User: I want to learn what makes a nanobody better against one particular target. The target is the flagellar protein FliL from Methylococcaceae, possibly a single domain of it: MRLSVLLLSFLLMSSWAYANEGSSSGEGGMEYLEITPKITVNLAEPRSYLLVNVQLLAEGPKAVEKLKKHMPAIKHELIMLLSGRSTDSIQTMEQREALRKETAAAIKKTLEHYEDSDGFRDAFFSEFLINY
The starting nanobody is this: QVKLEESGGGSVQAGGSLRLSCAASGHLYDIRTMGWFRQVPGKEREGVARIKTRDGSTWYADSVRDRFTISQDNAKNTVYLQMNSLKLEDTAIYYCTLEMYIGPRGRVQLEVWGQGTQVTVSS

The predicted pose of the binder on its target:
């Protein structure tokens, strides 16, 4: 069924709004995989933290399976990457876009280490919360 | 908690028009900014238009200035993007965003993104 259809709709955002289906094996299509629970890390300033909702963009159900397989390594990399940053370094939209690109690159490198990067396309923050 | 729902995307011939809508719902506080970004597959995301909800001031990317107009309906927590004189290069996924500060003294900064809506311009 069509998990790829859901993620492709999500990317294409036609105003049709649904069809929450998975696909069987072998079908192409863009799919988002949400990292759950949301990632929370301490920032550099006392009592400050960052909470992010990370969506991983993958092409096809096989790529989604590889992301799920390596989710512990991906989560570990995200925690290491995001922890300890200053709030001043992630405050503007430009700074957050740079961080998004850095995040996608780190995930790709993690997957390349396991030779499982085929089909991974990007990472996206659907929610980015700084508590000062 | 906070959700953004985009609508109004689709296919149109070059020179045509489309109007995108984005409604915010959920646990809303003092929304400071709403706006639109777009992304062509394989390229970087770029800002398209923004509006400060309190005073209505706007910003536009140079590539869309004078063709696109952002507007708001604060009673509905909704922004619109009127896209006129569309070009092939406007083909992209368009994302709605909002930013607000919440909590005591505005100590929580929240940015939320919608799922995006496809705009396809053909010759």
């Amino acid at each position: 069924m069509r998990l790829s259809v859901l993620l492709l709709s999500f990317l294409l955002m036609s105003s049709w709004a649904y069809a929450n289906e998975g696909s069987s094996s072998g079908e192409g299509g863009m799919e988002y995989l949400e990292i759950t629970p949301k990632i929370t890390v301490n920032l550099a300033e006392p009592r400050s933290y960052l909470l992010v909702n990370v969506q991983l963009l993958a092409e096809g159900p096989k790529a989604v399976e590889k992301l799920k397989k390596h989710m512990p390594a991906i989560k570990h990399e995200l925690i290491m990457l995001l922890s300890g940053r200053s709030t001043d370094s992630i405050q503007t939209m430009e700074q957050r876009e740079a961080l998004r690109k850095e995040t996608a690159a780190a995930i790709k490198k993690t997957l390349e280490h396991y030779e499982d990067s085929d089909g991974f396309r990007d990472a996206f923050f659907s929610e980015f919360l700084i508590n000062y | 908690q906070v959700k953004l729902e985009e609508s109004g995307g689709g296919s149109v011939q070059a020179g045509g028009s489309l109007r995108l809508s984005c409604a915010a719902s959920g646990h809303l506080y003092d929304i400071r900014t709403m706006g639109w970004f777009r992304q062509v597959p394989g390229k970087e995301r770029e800002g398209v238009a923004r509006i400060k909800t309190r005073d209505g001031s706007t910003w536009y990317a140079d590539s869309v200035r004078d063709r696109f107009t952002i507007s708001q309906d604060n009673a509905k927590n909704t922004v619109y993007l009127q896209m006129n004189s569309l070009k092939l290069e406007d083909t992209a996924i368009y994302y709605c965003t909002l930013e607000m500060y919440i909590g005591p003294r505005g100590r929580v900064q929240l940015e939320v993104w919608g799922q995006g809506t496809q705009v396809t311009v053909s010759s």
Where does the one sit on the other?

Model: Numbering simply runs along each chain as shown. Every structure and every verdict on binding here is computed; nothing has been measured.

The modelled site on the target has two parts. One is a helix carrying Met93 and the positively charged Arg96, Arg100 and Lys101. The other is a strand, Phe124 to Asn131, followed by Tyr132.

The binder's CDR3 runs along that strand. Its Gln109 and Glu111 pair backbone to backbone with the target's Ile130 and Phe128, and its Arg107 does the same with Tyr132. The side chains of Val108 and Leu110 lie against Leu129, and Leu110 also touches Glu127. Binder Glu99 and Glu111 form salt bridges with Arg96. From the framework, Glu44 forms another with Lys101, Phe37 covers Met93, and Trp113 sits on Phe124. Binder Arg45 is less comfortable, with its positive charge close to Arg100.

User: Take Glu99→Asp + Gln109→Ser + Leu110→Phe, all in CDR3. Can that variant out-bind the working design?

Model: No, it is predicted to fall far short, so the starting design stays. Before the swaps, Glu99 holds Arg96, Gln109 hydrogen-bonds to Tyr132 as well as pairing with Ile130, and Leu110 rests on Glu127 and Leu129. The variant has no reliable modelled pose, so its new contacts are unknown. Asp keeps the negative charge of Glu but is shorter, which may weaken the hold on Arg96. The trial can't divide the blame among the three.

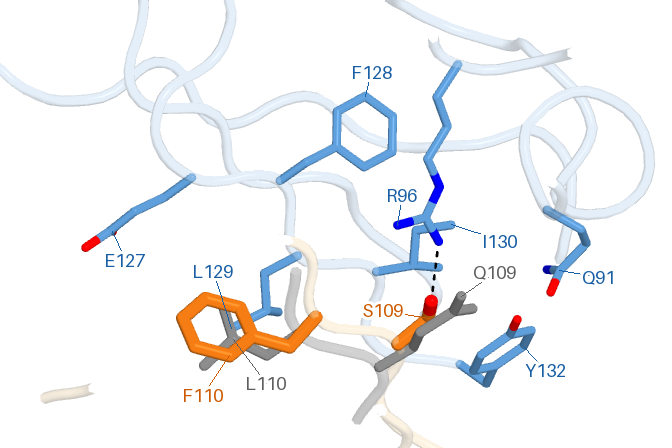
Gln109→Ser and Leu110→Phe near the target's Gln91, Arg96, Glu127, Phe128, Leu129, Ile130 and Tyr132; old side chains are gray, new ones orange and target residues blue. The close-ups each come from a single predicted structure, whose polar contacts are dashed; the discussion ignores those that don't recur across predictions.

User: What is the predicted effect of Ile102→Val + Val108→Thr + Gln109→Ile on complex formation?

Model: Complex formation is predicted to be disfavoured, and the working design is unchanged. Ile102 has no steady contact with the target to lose. Val108 touches Leu129, and Gln109 bonds to both Ile130 and Tyr132. With no dependable pose for the variant, the contacts don't show which swap does the harm.

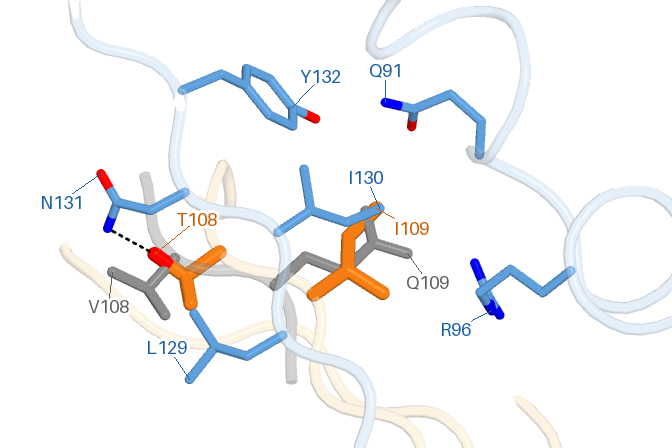
Val108→Thr and Gln109→Ile near the target's Gln91, Arg96, Leu129, Ile130, Asn131 and Tyr132.

User: True or false: with Gln109→Leu alone, the binder no longer binds the target as well as the working design.

Model: False; it is predicted to bind about equally well. A tie doesn't replace the working design, so Gln109 stays. Leu109 keeps the backbone pairing with Ile130 and loses the side-chain hydrogen bond to Tyr132, but now packs against Ile130. A nonpolar side chain probably repays there what the polar one gave up. The pose also shifts, bringing the binder's Thr33 onto Met93, Gln39 into a hydrogen bond with Asp122, and Val108 onto Asn131.

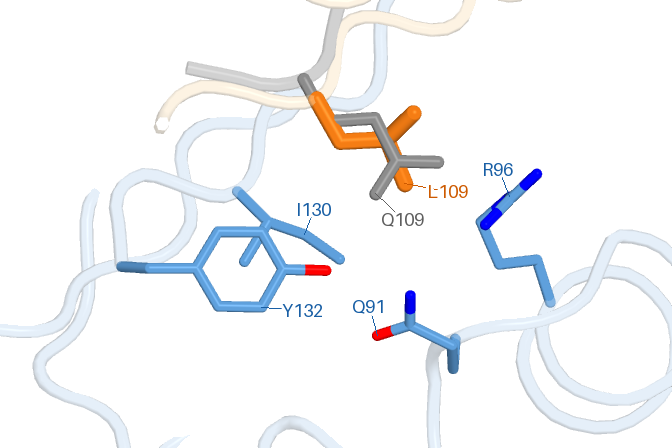
Gln109→Leu near the target's Gln91, Arg96, Ile130 and Tyr132.

User: How would you classify Arg50→Pro + Thr97→His + Val112→Ile: increased, decreased or unchanged binding?

Model: Decreased, by a large predicted margin, so none is kept. Arg50, in CDR2, and Thr97, at the start of CDR3, only graze Met93, while Val112 grazes Ser126. Contacts this slight don't explain so large a drop, and the variant's own pose is too uncertain to help.

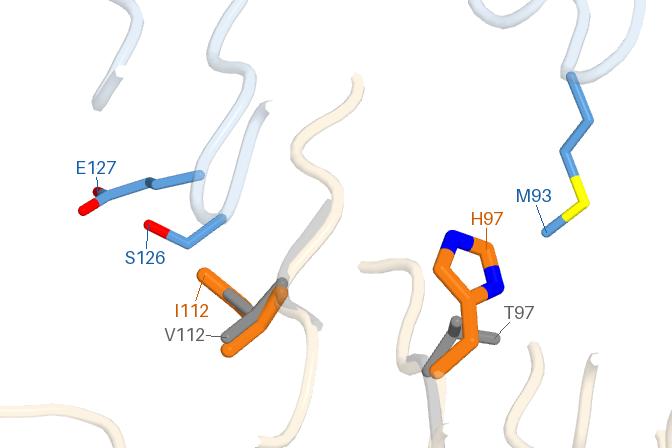
Thr97→His and Val112→Ile laid onto the earlier design's pose, near the target's Met93, Ser126 and Glu127.

User: Can Val108→Ile + Leu110→Asn out-bind the working design?

Model: No, it is predicted to be much weaker, and the working design stands. Both original side chains lie on Leu129, and Leu110 also reaches Glu127. The model can't place the variant with confidence. Asn is polar, so it is probably a poor substitute for Leu against Leu129, though the pair was tried only together.

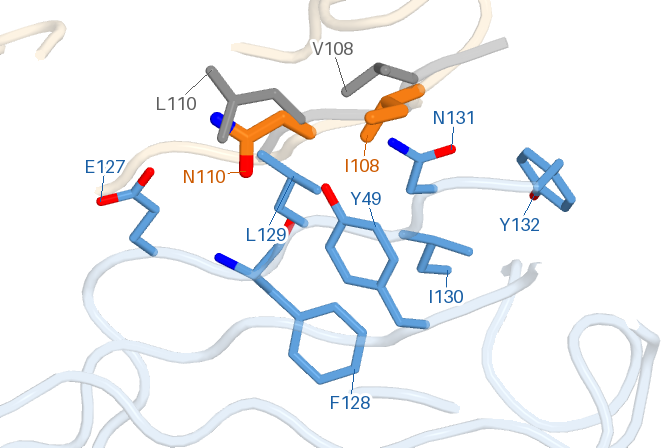
Val108→Ile and Leu110→Asn laid onto the earlier design's pose, near the target's Tyr49, Glu127, Phe128, Leu129, Ile130, Asn131 and Tyr132.

User: And Val108→Ala + Gln109→Ala? What happens to complex formation?

Model: It is predicted to be disfavoured, so both swaps are dropped. Here there is a pose to read, and it has shifted. Ala108 sits against Asn131 instead of Leu129. Ala109 keeps the backbone pairing with Ile130, but the side-chain bond to Tyr132 is gone. Ala offers neither the polar group of Gln nor the nonpolar bulk of Leu, which may be why position 109 tolerates Leu better.

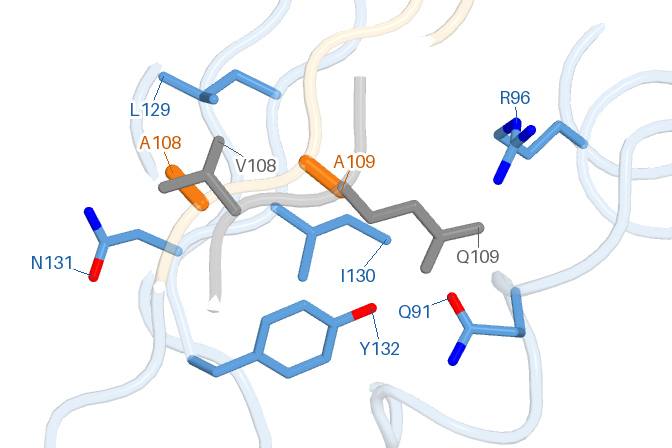
Val108→Ala and Gln109→Ala near the target's Arg96, Gln91, Leu129, Ile130, Asn131 and Tyr132.

User: True or false: Arg107→Glu + Val108→Phe leaves the binder weaker than the working design.

Model: True; it is predicted to bind far less well, and the working design is kept. Arg107 pairs with Tyr132 through its backbone, and Val108 touches Leu129. One swap reverses a charge and the other adds a bulky ring, but without a trustworthy pose the contacts can't say which matters more.

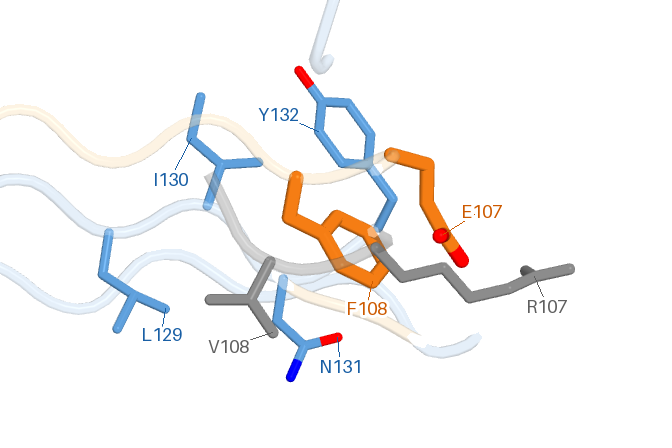
Arg107→Glu and Val108→Phe laid onto the earlier design's pose, near the target's Leu129, Ile130, Asn131 and Tyr132.

User: Classify Arg50→Tyr + Glu99→Leu + Arg107→Leu for me.

Model: Decreased, again by a large predicted margin; nothing carries forward. Arg50 has only a faint touch on Met93, Arg107 pairs with the backbone of Tyr132, and Glu99 forms a salt bridge with Arg96. Leu has no charge to offer Arg96, a likely part of the loss, though the three swaps came together and the variant's pose is unclear.

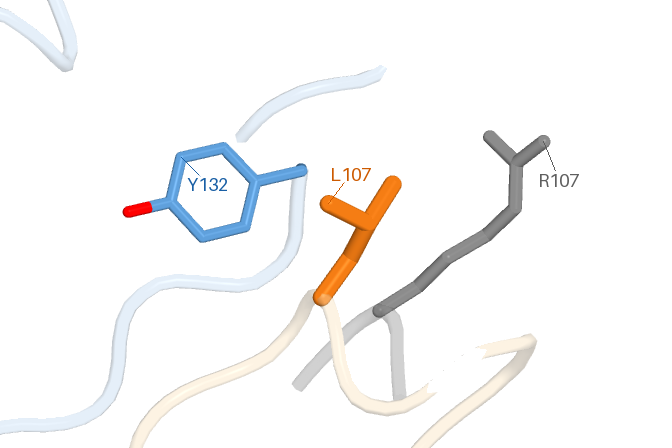
Arg107→Leu laid onto the earlier design's pose, near the target's Tyr132.

User: Now Leu110→Phe by itself. Can it out-bind the working design?

Model: No, it is predicted to fall short, so Leu110 stays. With a single swap, the loss belongs to this position. Leu110 fits against Glu127 and Leu129; Phe is also nonpolar but larger, so size is the likelier problem. The variant's pose is too doubtful to confirm that.

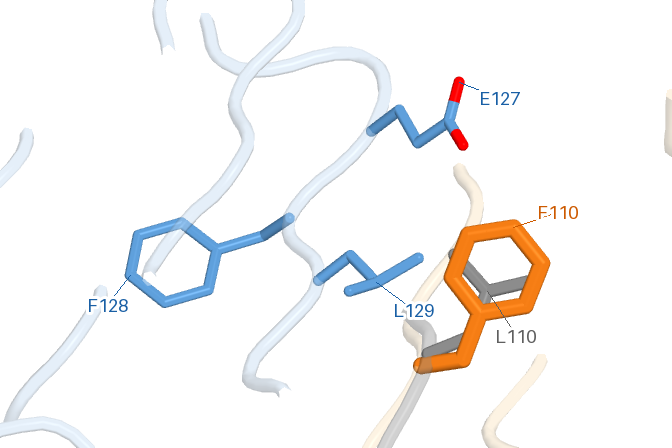
Leu110→Phe laid onto the earlier design's pose, near the target's Glu127, Phe128 and Leu129.

User: What about Glu99→Arg + Arg107→Glu + Leu110→Phe?

Model: Complex formation is predicted to be strongly disfavoured, and the working design remains. Phe110 is already a predicted loss alone. Arg99 would also set a positive charge where Glu99 had met the positive Arg96, so repulsion probably adds to the damage. The share due to Glu107 can't be separated, and no firm pose is available.

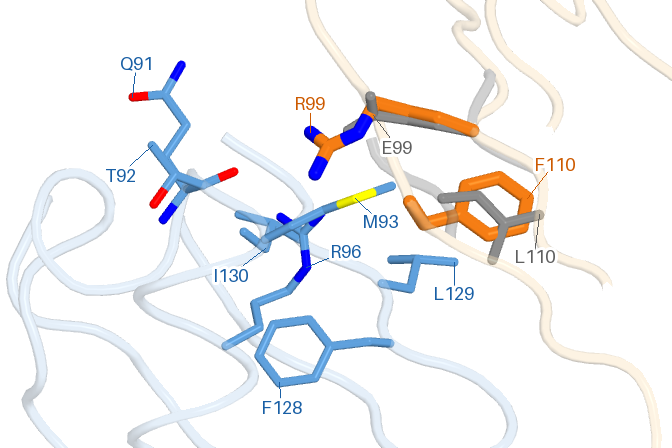
Glu99→Arg and Leu110→Phe laid onto the earlier design's pose, near the target's Gln91, Thr92, Met93, Arg96, Phe128, Leu129 and Ile130.

User: True or false: Leu110→Phe + Glu111→Asp makes the binder worse than the working design.

Model: True; it is predicted to bind less well, and both swaps are discarded. Glu111 does double duty, with its side chain on Arg96 and its backbone paired with Phe128. Asp keeps the charge on a shorter side chain. But Phe110 alone already gives a loss, so this trial says little about Asp111, especially without a settled pose.

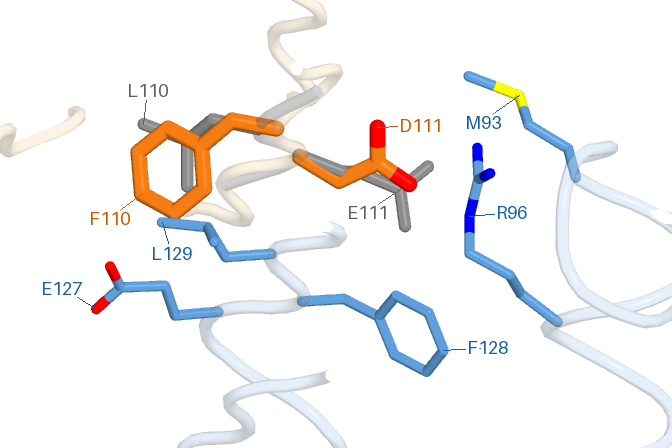
Leu110→Phe and Glu111→Asp laid onto the earlier design's pose, near the target's Met93, Arg96, Glu127, Phe128 and Leu129.

User: How do you classify Arg107→Lys + Val108→Ile + Gln109→Arg?

Model: Decreased, and by a wide predicted margin, so the working design holds. The originals pair with Tyr132, touch Leu129 and bond to Ile130 and Tyr132 respectively. Lys and Ile are fairly conservative changes. Arg109 adds positive charge opposite a site already rich in it, a plausible cause, but neither the grouping nor the uncertain pose lets us isolate it.

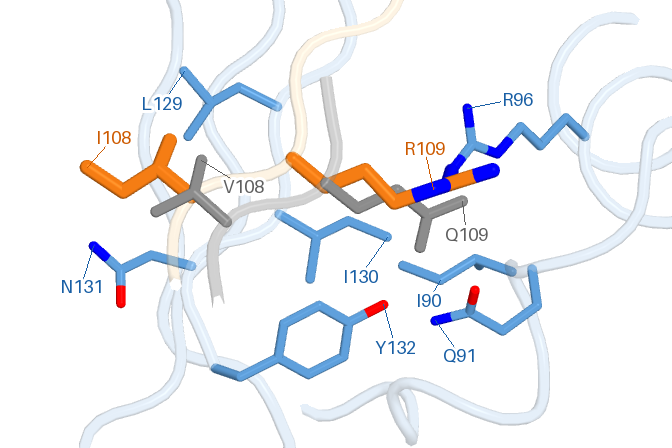
Val108→Ile and Gln109→Arg near the target's Ile90, Gln91, Arg96, Leu129, Ile130, Asn131 and Tyr132.

User: Can Ile102→Phe out-bind the working design?

Model: Yes, it is predicted to bind better, and Phe102 joins the working design. Ile102, in CDR3, had no steady contact. Phe102 just reaches Leu129, and as the pose shifts, the binder's Arg50 settles onto Met93. The larger nonpolar side chain probably helps, although its own contact is too light to account for everything.

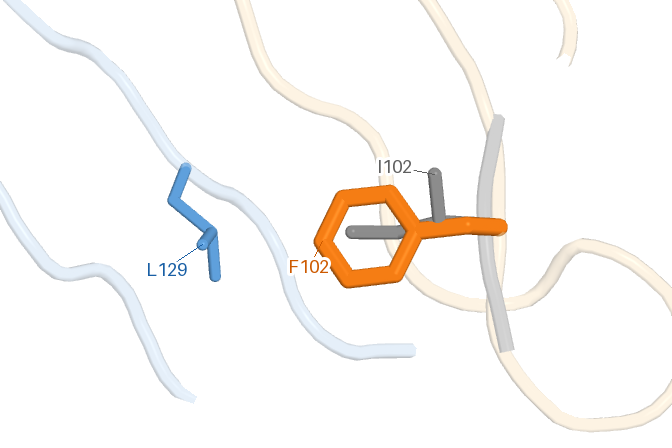
Ile102→Phe near the target's Leu129.

User: On that new working design, what does Thr97→Ile + Glu111→Gln do to complex formation?

Model: It is predicted to be strongly disfavoured, so neither is kept. Ile97 does gain packing on Met93. Gln111 keeps the backbone pairing with Phe128 but loses its packing and salt bridge with Arg96; Gln is neutral, which likely costs more than Ile97 brings. In the shifted pose, binder Gln109 gains a hydrogen bond to Arg96 but gives up its bond to the backbone of Gln91 and its packing on Ile130, while Val108 moves onto Asn131.

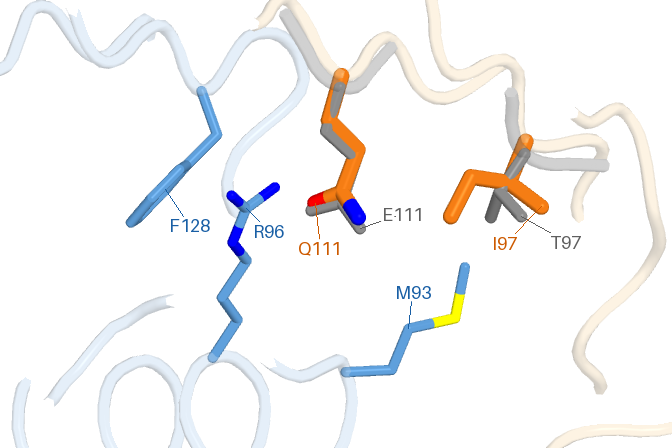
Thr97→Ile and Glu111→Gln near the target's Met93, Arg96 and Phe128.

User: True or false: with Gly106→Arg + Val108→Ser + Gln109→Leu, the binder no longer matches the working design.

Model: False; it is predicted to bind better, and all three swaps carry forward. Arg106 makes no steady contact, as Gly106 made none. Ser108 trades Val's packing on Leu129 for a hydrogen bond to Asn131. Leu109 gives up Gln's side-chain bonds to Gln91 and Tyr132, keeps the pairing with Ile130 and packs on both Ile130 and Arg96.

The pose moves too. Phe102 now packs on Leu129, and the binder's Tyr95 bonds to Tyr32, while Arg107 loses its backbone pairing with Tyr132 and Glu44 and Arg45 lose some packing. A polar residue at 108 beside a nonpolar one at 109 may suit this pose, but the three can't be credited separately.

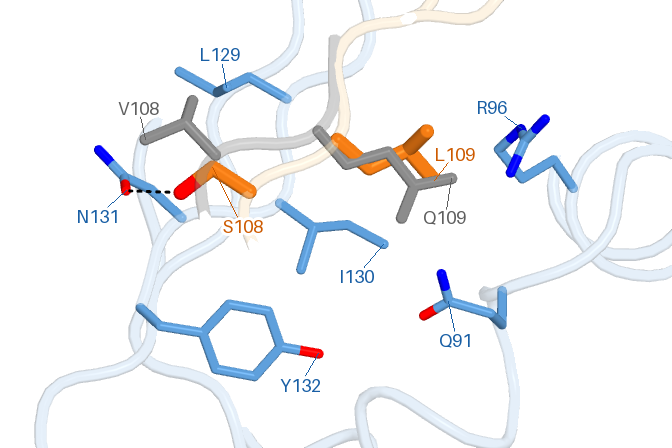
Val108→Ser and Gln109→Leu near the target's Gln91, Arg96, Leu129, Ile130, Asn131 and Tyr132.

User: Classify Arg107→Ile + Ser108→Thr + Glu111→Asp.

Model: Decreased, by a large predicted margin, and the working design stays put. Arg107 was packing on Tyr132, Ser108 was bonded to Asn131, and Glu111 held Arg96 and Phe128. Thr keeps a hydroxyl like that of Ser, so the other two swaps look like the likelier culprits, but no solid pose backs that up.

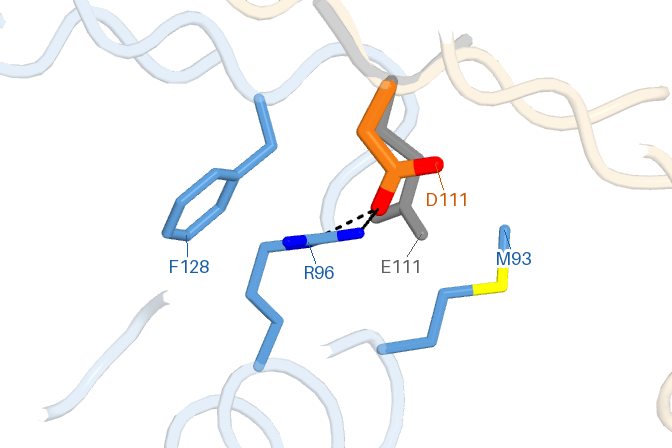
Glu111→Asp near the target's Met93, Arg96 and Phe128.

User: Can Thr53→Val + Tyr101→Ala out-bind the working design?

Model: Yes, it is predicted to bind better, and both swaps are kept. Yet neither position, one in CDR2 and one in CDR3, steadily touches the target before or after. Elsewhere, the backbone of Arg107 gains a hydrogen bond to Gln91, while Ser108 loses its bond to Asn131. Those contacts don't explain the gain.

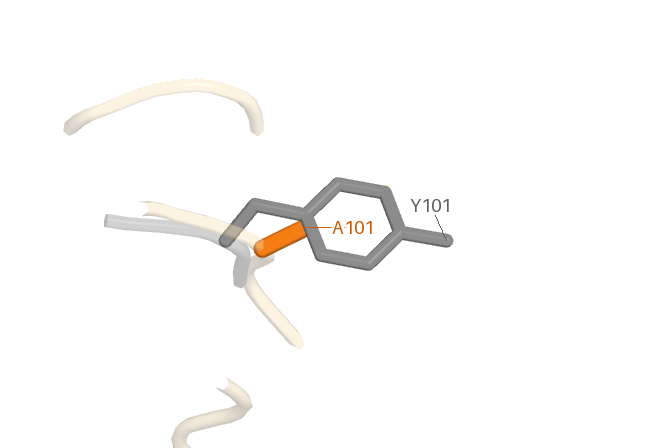
Tyr101→Ala, with no target residue close enough to be drawn.

User: So which design is best overall, and what does this target want from a binder?

Model: The best is that last one, carrying Thr53→Val, Tyr101→Ala, Ile102→Phe, Gly106→Arg, Val108→Ser and Gln109→Leu. It is predicted to bind far better than the start, with moderate confidence in its interface. The full sequence is: QVKLEESGGGSVQAGGSLRLSCAASGHLYDIRTMGWFRQVPGKEREGVARIKVRDGSTWYADSVRDRFTISQDNAKNTVYLQMNSLKLEDTAIYYCTLEMAFGPRRRSLLEVWGQGTQVTVSS

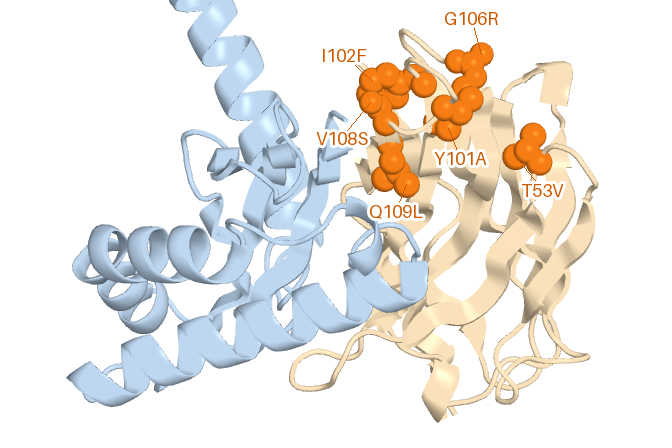
The whole final complex, with the target pale blue, the binder pale orange and the side chains that differ from the start shown as orange spheres.

The predictions favor a CDR3 that pairs with the target's strand while placing acids against its helix. Keep Glu at 99 and 111, both facing Arg96: every replacement tried came with a loss, though always alongside other swaps. Glu44 adds a further salt bridge, to Lys101.

At 110, keep Leu against Glu127 and Leu129; Phe is a predicted loss even alone. At 102, a large nonpolar side chain helps, and Phe is the clearest single gain. At 109, Leu suits Ile130 and Arg96, though alone it only ties with Gln; Ser, Ile, Ala and Arg appear only in losing groups. At 108, Ser belongs to a winning group, while Ile, Phe, Thr and Ala came with losses. Arg107 is best left alone, since Glu, Leu, Lys and Ile all accompanied large losses.

Avoid putting positive charge opposite Arg96, and treat the gains at 53, 101 and 106 as unexplained, because those side chains make no steady contact with the target.